# Reshaping a nanobody against a Heteroderinae phosphoribosyltransferase domain

The target is a phosphoribosyltransferase domain-containing protein from Heteroderinae.

Target sequence, which may be a single domain of the protein: MEESAERRALVVEDGAGHPLSLFSVPDCYCADIDSVLIPHGLIHDRIRQLATEIHREIGDRPLVLICLLKGAYRFFAVLAEWLAELRLTCNSGLSSIDGSLGGANVLLVDDIFDTGLTMSRVVESLNALTEPGGRIWTAVLLTKRTPRRRKDALREDFVAFSIPDRFVVGFGMDYNQRFRDLSHICVISQSGIAKYKSGR

Starting nanobody, numbered sequentially along the chain rather than by an antibody scheme: QVQLQESGGGLVQAGGSLRLSCAASGSTSSILAMGWYRQAPGKEREFVAGITSSGRTNYADSVKGRFTISRDNDTVYLQMNSLKPEDTAVYYCAAIVRLGLGGVLLKDYWGQGTQVTVSS

Predicted structure:
């Protein structure tokens, strides 16, 4: 039976979250954060395994990684280095051809998949670049379990975590230019939302 | 684009040592991993040692404890001690690079190779 990418994701349960007191969170954010949803160490371990899953599917074929948004840059950097290590150490043969301008395989990398609309538009725009013989793959750090998800949107190919429909920040993801420097993925509090809403 | 140039190969007696160097030129800030492969006559190319941009190292089982990979900026070194006739091969430098500003092309770049010959 074929397994969906979301079923291979690490599932974060609807009621999950850890008290801030158990984790290192900058003092300036302590009132702004409700909980640590996904700790830093778990994020890194899951990304390492996700890279292995991607490598098993794509192998040594030429691959272009594209980072869609600034919020995904930290995920992108960690993933790309693991993929490079796998190619260097697990290359089972010689590269048969170099990448050309057309027909390349593409991995689109993003932080959160919730409605699917942005990813679907980017895939549509890039399809001509991968034909013939190329493919567009998608990888996300987080997929949200949300009713806002469009039924006609693309399904993500690789997913690190499946999370409840919560407002998350950290690990590069922001709210109004704040919280990117959190090492954990955290749930923002109502007071944090209010505090930074207008950039005061 | 990246260009890789190996040096340091040669003839050495069994039990001896050699140090290989691989200098990368071009867009070297984009290198994610570098390492060494080798190919003996009539055999497939095999992984020897690698080092990532963050400093993680990997070694083939056949060379662990005898070979050490290290990096200084854009040059990677392979210190080969306690050499055996079985280590005789052409040694190739390889790099996995990112290309471009908006994306990363994961593509192998290879040097021309340097011969290492270990006499009994």
């Amino acid at each position: 039976m074929e397994e969906s990418a979301e079923r291979r994701a690490l599932v974060v349960e609807d009621g999950a979250g850890h008290p801030l007191s158990l984790f290192s969170v900058p003092d300036c954010y302590c009132a702004d954060i409700d909980s640590v949803l996904i700790p830093h160490g778990l994020i890194h371990d899951r990304i390492r395994q996700l890279a292995t899953e991607i490598h098993r599917e794509i192998g040594d074929r030429p691959l272009v990684l594209i980072c869609l948004l600034k919020g995904a840059y930290r995920f992108f950097a960690v993933l790309a280095e693991w993929l490079a290590e796998l190619r260097l150490t697990c290359n089972s043969g010689l590269s048969s051809i170099d990448g050309s301008l057309g027909g390349a395989n593409v991995l689109l990398v993003d932080d959160i998949f919730d409605t699917g609309l942005t990813m679907s538009r980017v895939v549509e725009s890039l399809n001509a670049l991968t034909e013939p013989g190329g493919r567009i793959w998608t990888a996300v750090l987080l997929t949200k379990r949300t009713p806002r998800r469009r039924k006609d949107a693309l399904r993500e190919d690789f997913v690190a975590f499946s999370i409840p429909d919560r407002f998350v920040v950290g690990f590069g993801m922001d709210y109004n230019q704040r919280f990117r420097d959190l090492s954990h993925i955290c749930v923002i509090s109502q007071s944090g939302i209010a505090k930074y809403k207008s950039g005061r | 684009q990246v260009q890789l140039q190996e040096s340091g190969g040669g003839l050495v007696q069994a039990g001896g040592s050699l140090r290989l160097s691989c200098a990368a030129s071009g867009s070297t800030s984009s290198i994610l991993a570098m390492g060494w492969y080798r190919q003996a006559p009539g055999k497939e190319r095999e992984f020897v040692a690698g080092i990532t941009s963050s400093g993680r190292t990997n070694y083939a089982d056949s060379v662990k404890g005898r070979f050490t990979i290290s990096r200084d900026n854009d040059t990677v070194y392979l210190q080969m001690n306690s050499l055996k006739p079985e280590d005789t091969a052409v040694y190739y430098c390889a790099a996995i690079v990112r290309l471009g500003l908006g994306g990363v092309l994961l593509k192998d770049y290879w040097g021309q190779g340097t011969q290492v010959t270990v006499s009994s």

Every structure and binding outcome here is predicted, and none has been measured.

## The helix face and the neighboring strand

What does G35R do in the nanobody's CDR1? It brings a large predicted loss against the starting design, our first template. Gly35 only grazes Leu88 on a target helix, and with arginine there the complex cannot be modelled reliably. A long, charged side chain probably has no room so close to this hydrophobic residue.

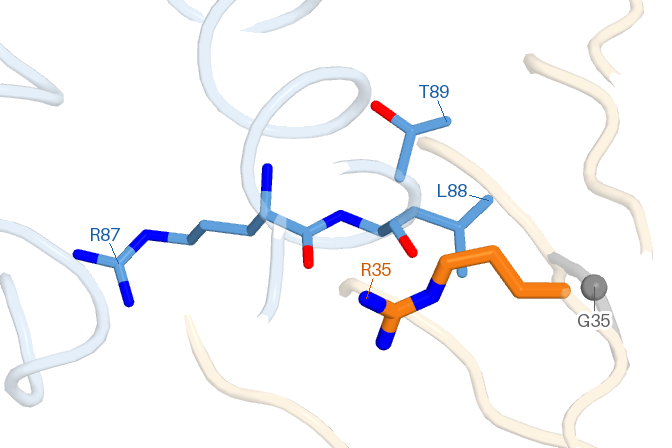
G35R, laid onto the earlier design's pose near target Arg87, Leu88 and Thr89, with the old side chain in gray, the new one in orange and target residues in blue. These views use one predicted model apiece and draw its polar contacts as dashes; the discussion ignores those that don't recur across predictions.

How does I96A fare in CDR3? Predicted affinity is much lower. The nanobody's Ile96 rests against Ala84, Arg87 and Leu88 of the target helix, while the alanine variant finds no convincing placement. Trimming the side chain to a methyl group likely leaves a gap over this largely nonpolar surface.

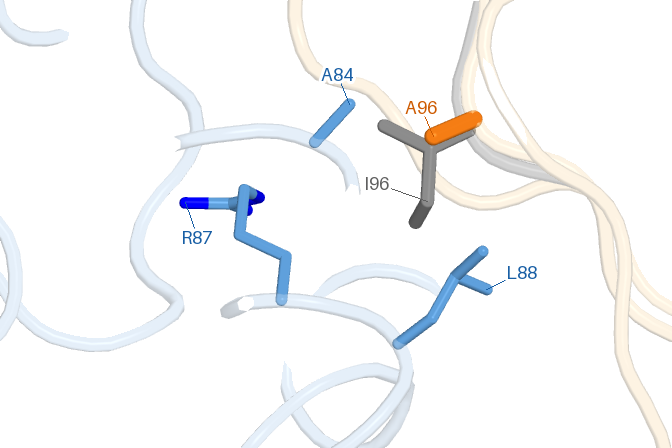
I96A with target Ala84, Arg87 and Leu88.

Further along CDR3, does V104L matter? It comes out about level in the prediction, so the template keeps valine. Both residues form a backbone hydrogen bond with Leu65 on a target strand, and both side chains touch the target's Leu65 and Phe76. Elsewhere, the nanobody's Asp108 picks up a contact with target Ser95, with no evident benefit.

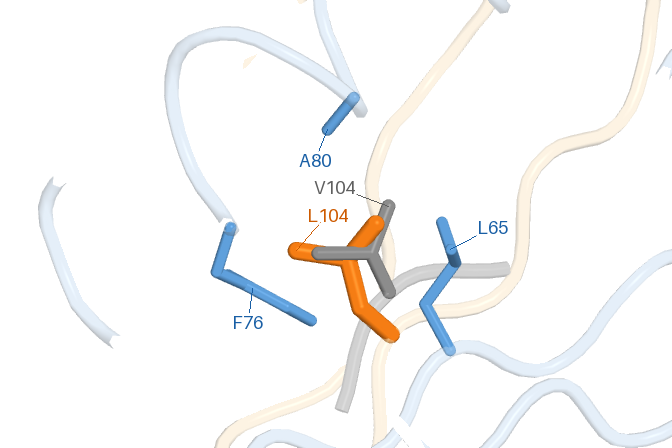
V104L with target Leu65, Phe76 and Ala80.

What about L32F in CDR1? It underperforms badly in silico. The nanobody's Leu32 lies over the target's Ala80 and Ala84, and phenylalanine leaves the binding mode uncertain. Those small alanines let a partner come close to the helix, where a rigid ring may fit less well than leucine.

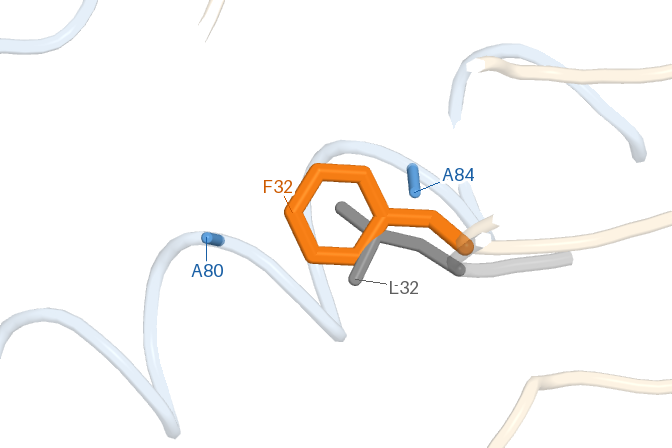
L32F with target Ala80 and Ala84.

## CDR2 and the helix glutamates

Does N58Y suit CDR2? The change is expected to hurt. The nanobody's Asn58 hydrogen-bonds to target Glu85 and sits against Thr89, whereas the tyrosine variant yields no dependable complex. Tyrosine can also donate a hydrogen bond, but its hydroxyl lies much farther from the backbone and plausibly overshoots the glutamate.

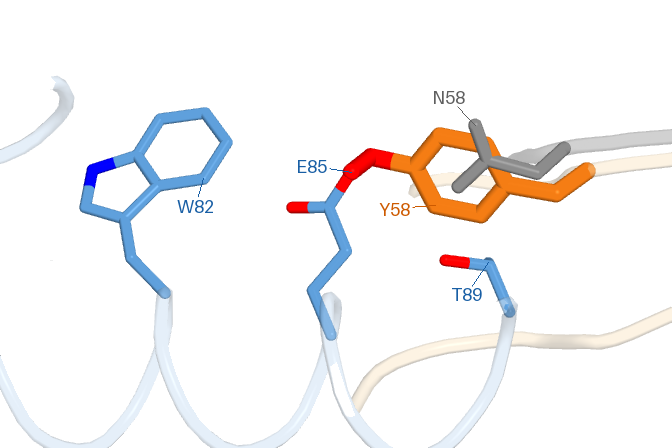
N58Y with target Trp82, Glu85 and Thr89.

How does the same loop take T52Y? It comes out behind in the prediction. The nanobody's Thr52 nestles against the target's Glu81 and Glu85, and no clear arrangement emerges with tyrosine. The site may be shaped for a compact polar residue, since neighboring CDR2 side chains converge on the same glutamates.

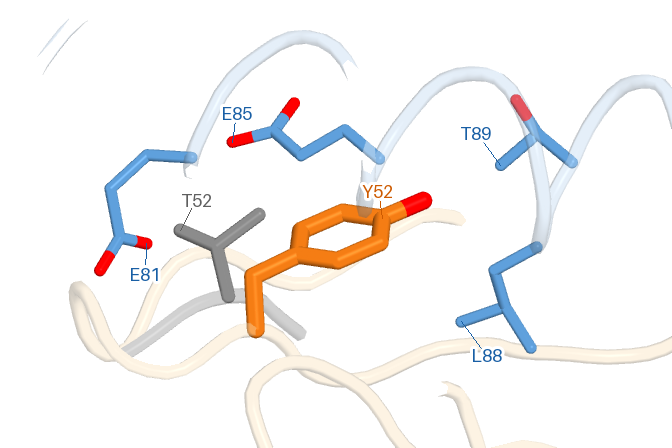
T52Y with target Glu81, Glu85, Leu88 and Thr89.

## Along CDR3

What happens with D108S, near the end of CDR3? Predicted affinity is essentially unchanged, and aspartate stays. Neither Asp108 nor its serine replacement holds a lasting contact with the target, which suggests that the negative charge contributes little in this template.

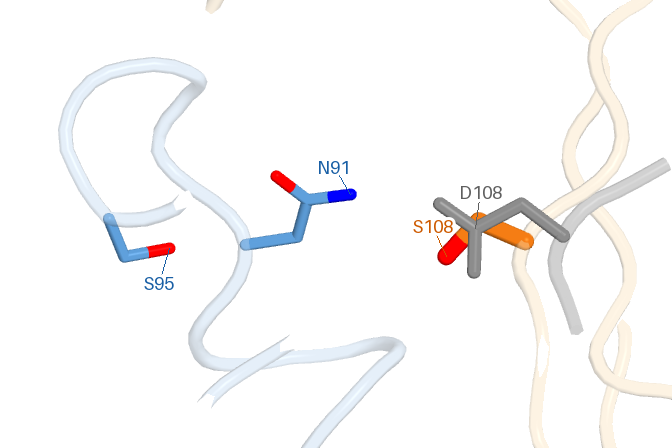
D108S with target Asn91 and Ser95.

And G103Y, in the middle of the loop? It makes little difference in silico and is not carried forward. The nanobody's Gly103 just brushes target Leu65, while tyrosine reaches Val64 and Ile66 on the same strand. There is apparently room for a ring, but extra contact does not automatically improve a design.

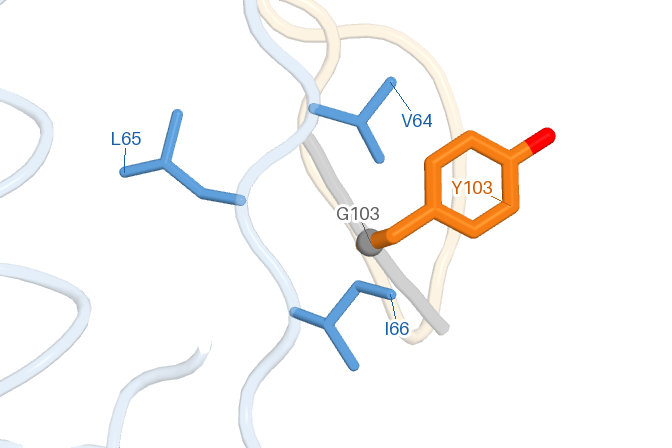
G103Y with target Val64, Leu65 and Ile66.

What does V104F do next door? It gives a predicted gain and becomes the template. The nanobody's Phe104 keeps the backbone hydrogen bond to target Leu65 and the contacts with Leu65 and Phe76, and it also reaches Ala80. The ring may help by spanning strand and helix, though that does not show that the position needs bulk.

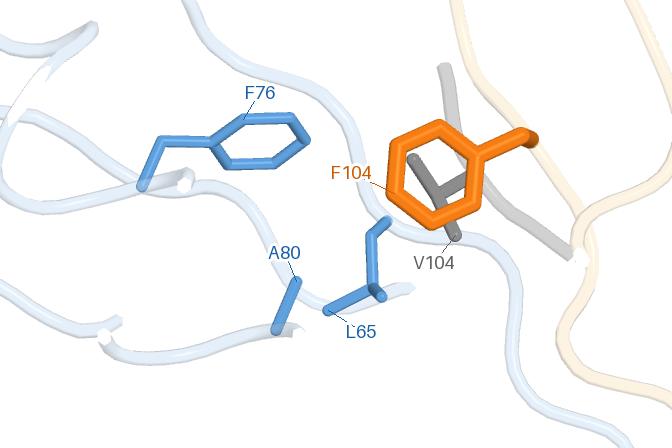
V104F with target Leu65, Phe76 and Ala80.

## The CDR loops across helix and strand

How does L32I fare on this template? Its predicted affinity is far lower. Here the nanobody's Leu32 contacts target Ala84, and the isoleucine variant cannot be placed with any certainty. The two residues have the same size and similar hydrophobicity, so shape is the likely issue: isoleucine branches right beside the backbone.

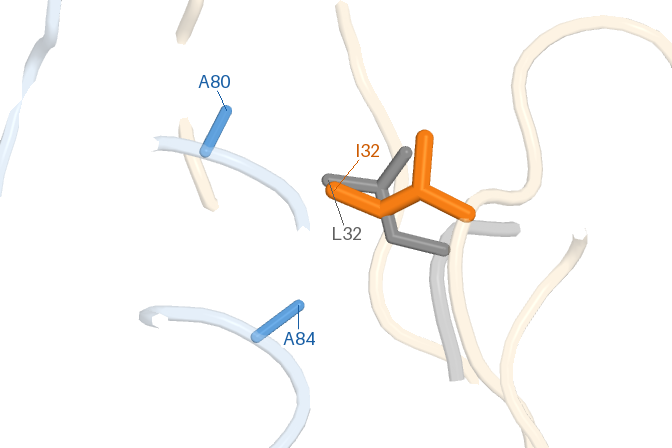
L32I with target Ala80 and Ala84.

Back in CDR2, what is the effect of T52A? It comes out well behind in the prediction. Thr52's contacts with target Glu81 and Glu85 give way to a poorly defined complex. Alanine lacks threonine's hydroxyl and some of its volume. With tyrosine also disfavored, the site seems to want both a close fit and a short polar group.

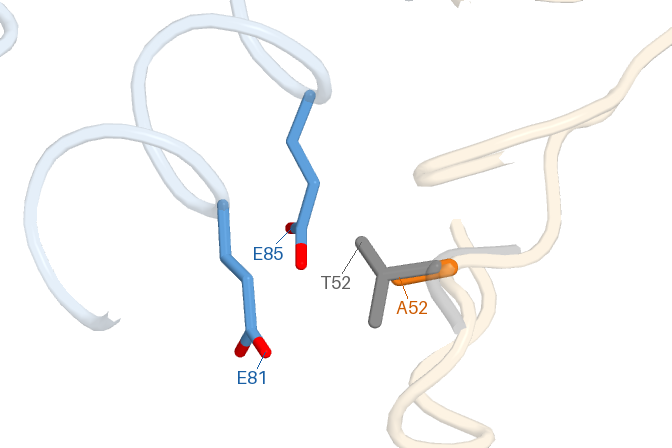
T52A with target Glu81 and Glu85.

Does L105M in CDR3 shift anything? It outperforms the template in silico and is carried forward alongside Phe104. The nanobody's Leu105 touches Pro62 and Leu63 at the start of the target strand, while methionine retains only Pro62. Methionine is more flexible, but the contacts do not explain the improvement.

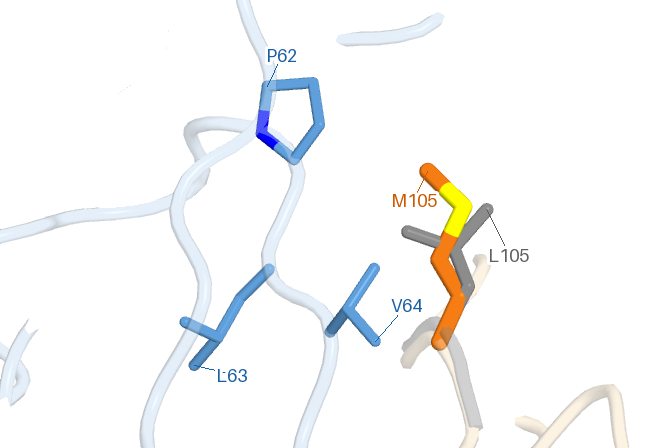
L105M with target Pro62, Leu63 and Val64.

With Met105 in place, what does L32I do? The result is again a large predicted loss. The template's Leu32 covers target Ala80 and Ala84, and isoleucine once more leaves the complex unresolved. The repeat suggests that the preference for leucine does not depend on this difference in CDR3.

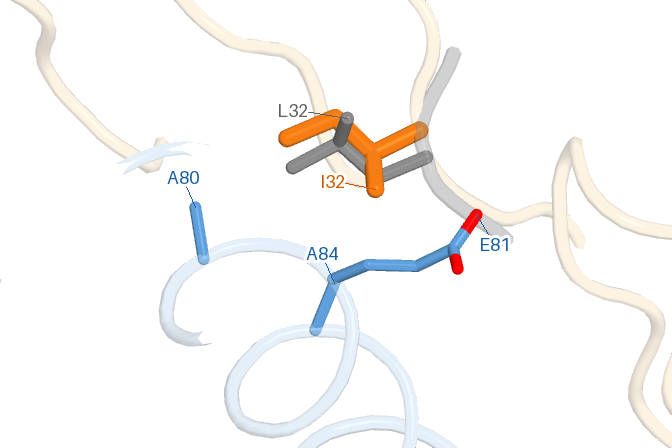
L32I with target Ala80, Glu81 and Ala84.

What if N58H in CDR2 is combined with R98H in CDR3? The pair is expected to hurt substantially. The nanobody's Asn58 bonds to target Glu85 and touches Thr89, Arg98 has no persistent target contact, and the double variant gives no trustworthy structure. Disturbing Asn58 would fit the tyrosine result, but this trial cannot assign the loss to either change.

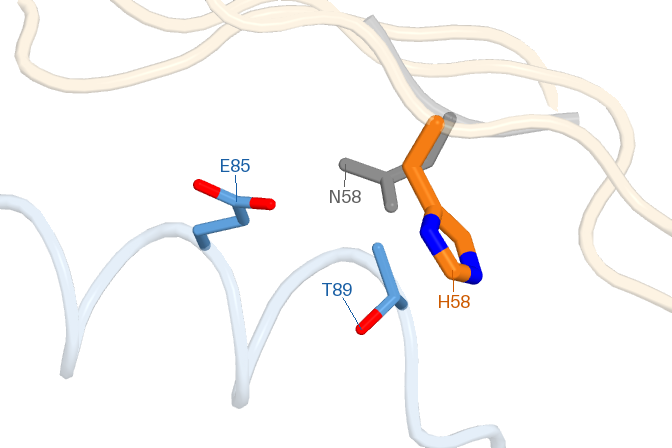
N58H with target Glu85 and Thr89.

## The CDR3 backbone and its surroundings

How do F104P and L106F work together? They underperform by a wide margin in silico. The nanobody's Pro104 loses the backbone hydrogen bond to target Leu65 and the contacts with Leu65, Phe76 and Ala80, merely skimming Val64. Phe106 keeps leucine's backbone bond to target Leu63 and its contacts with Leu65, Leu83 and Arg87, and adds Ala80 and Ala84.

Proline has no backbone NH to donate, so broken pairing with the strand is a plausible cause. The ring at 106 is not tested separately, however, and could contribute.

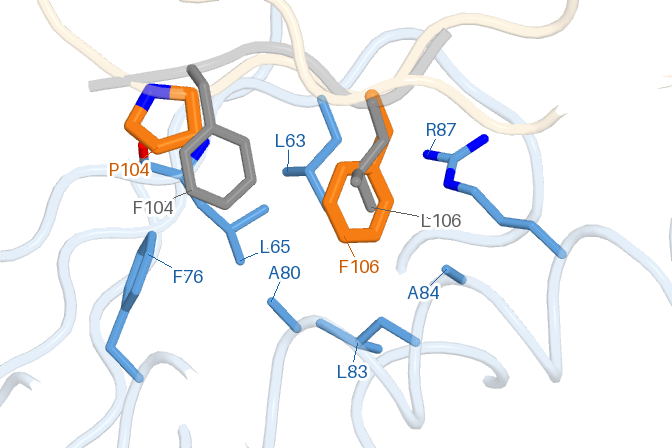
L106F and F104P with target Leu63, Leu65, Phe76, Ala80, Leu83, Ala84 and Arg87.

What does D108N do on its own? Predicted affinity is lower. In this template the nanobody's Asp108 hydrogen-bonds to target Ser96, whereas asparagine makes only glancing contact with target Asp60 and Arg87. Losing that bond may be the cost. It would also fit the neutral serine trial, where aspartate had no such bond to lose.

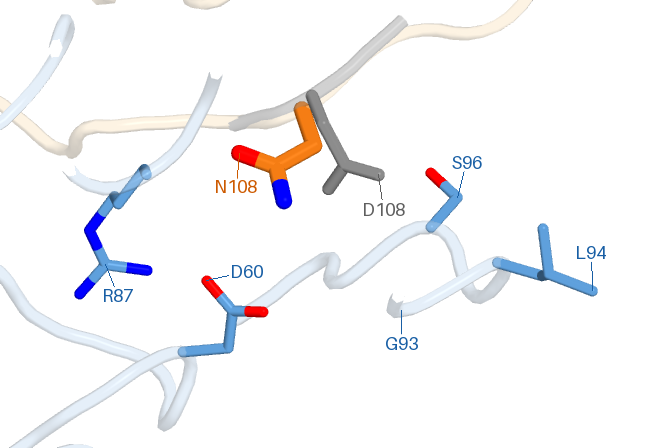
D108N with target Asp60, Arg87, Gly93, Leu94 and Ser96.

Does L32F behave differently alongside Phe104 and Met105? No, it again falls far behind in the prediction. Leu32 sits against target Ala80 and Ala84, and the phenylalanine variant has no well-supported binding mode. Together with the isoleucine trials, this points to a need for leucine's particular shape.

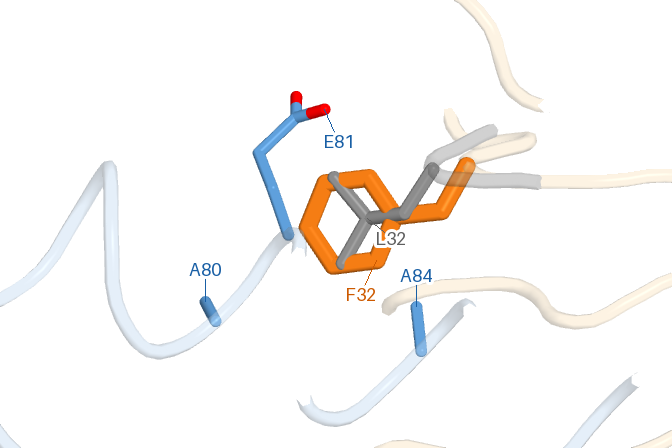
L32F with target Ala80, Glu81 and Ala84.

What comes of pairing F104A with D108N? The combination comes out ahead in the prediction and becomes the template. The nanobody's Ala104 gives up target Phe76 and Ala80 but keeps both the backbone bond and the contact with Leu65. Asn108 loses the bond to target Ser96 and only lightly touches Leu88.

New contacts appear elsewhere. The nanobody's Gly102 forms a backbone hydrogen bond with target Cys67, its Leu101 meets target Tyr73, and its Thr52 hydrogen-bonds to target Glu81. Because D108N alone is a predicted loss, F104A makes the difference, at least when Asn108 is present. Phenylalanine and alanine may help in different ways, the ring by covering more surface and the methyl group by letting CDR3 settle farther along the strand.

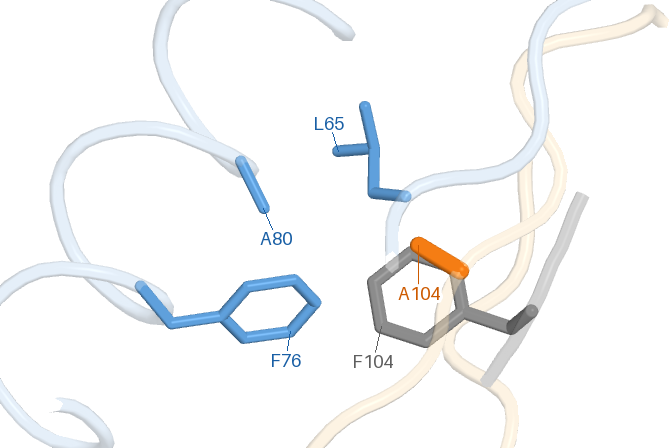
F104A with target Leu65, Phe76 and Ala80.

## What this target wants from a binder

The best design overall carries V104A, L105M and D108N relative to the start. Its predicted affinity is much higher than the starting nanobody's, and its interface is modelled with moderate confidence.

Its sequence is: QVQLQESGGGLVQAGGSLRLSCAASGSTSSILAMGWYRQAPGKEREFVAGITSSGRTNYADSVKGRFTISRDNDTVYLQMNSLKPEDTAVYYCAAIVRLGLGGAMLKNYWGQGTQVTVSS

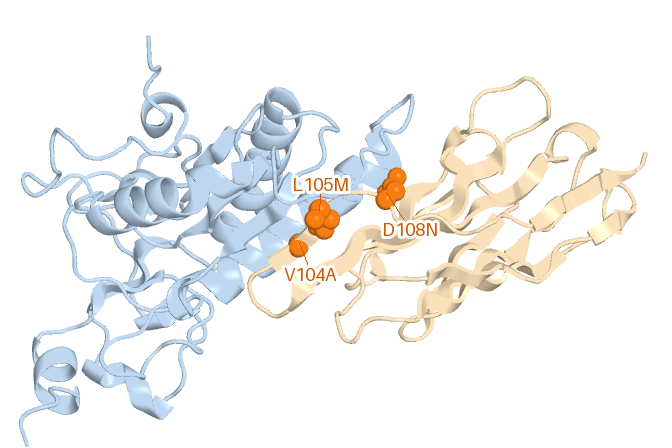
The whole final complex, with the target in pale blue, the nanobody in pale orange and side chains that differ from the start as orange spheres.

The predictions favor closely fitted hydrophobic side chains over the target helix. Nanobody Leu32 covers target Ala80 and Ala84, and nanobody Ile96 meets Ala84, Arg87 and Leu88. The binder's Ala33, Tyr37 and Phe47 also gather around target Leu88, though they are never varied. Phenylalanine or isoleucine at 32, alanine at 96 and arginine in place of Gly35 are all strongly disfavored.

At the target's Glu81 and Glu85, the models favor hydrogen-bond donors and positive charge from CDR2. Thr52 and Asn58 are preferred over every replacement tried, so tyrosine at either position and alanine at 52 are best avoided. Ser53 and Ser54 add hydrogen bonds and Arg56 adds salt bridges, though none of these is tested by a change.

Along the target strand, the predictions favor backbone pairing, with nanobody Gly102, Ala104 and Leu106 bonded to target Cys67, Leu65 and Leu63. Leu106 also supplies a hydrophobic side chain between strand and helix. Position 104 accepts nonpolar residues of very different sizes, but proline, tried only with L106F, looks risky. Methionine is favored over leucine at 105, and the choice at 108 depends on the rest of the loop. In these models, keeping CDR3 paired with the strand appears to matter more than enlarging its side chains.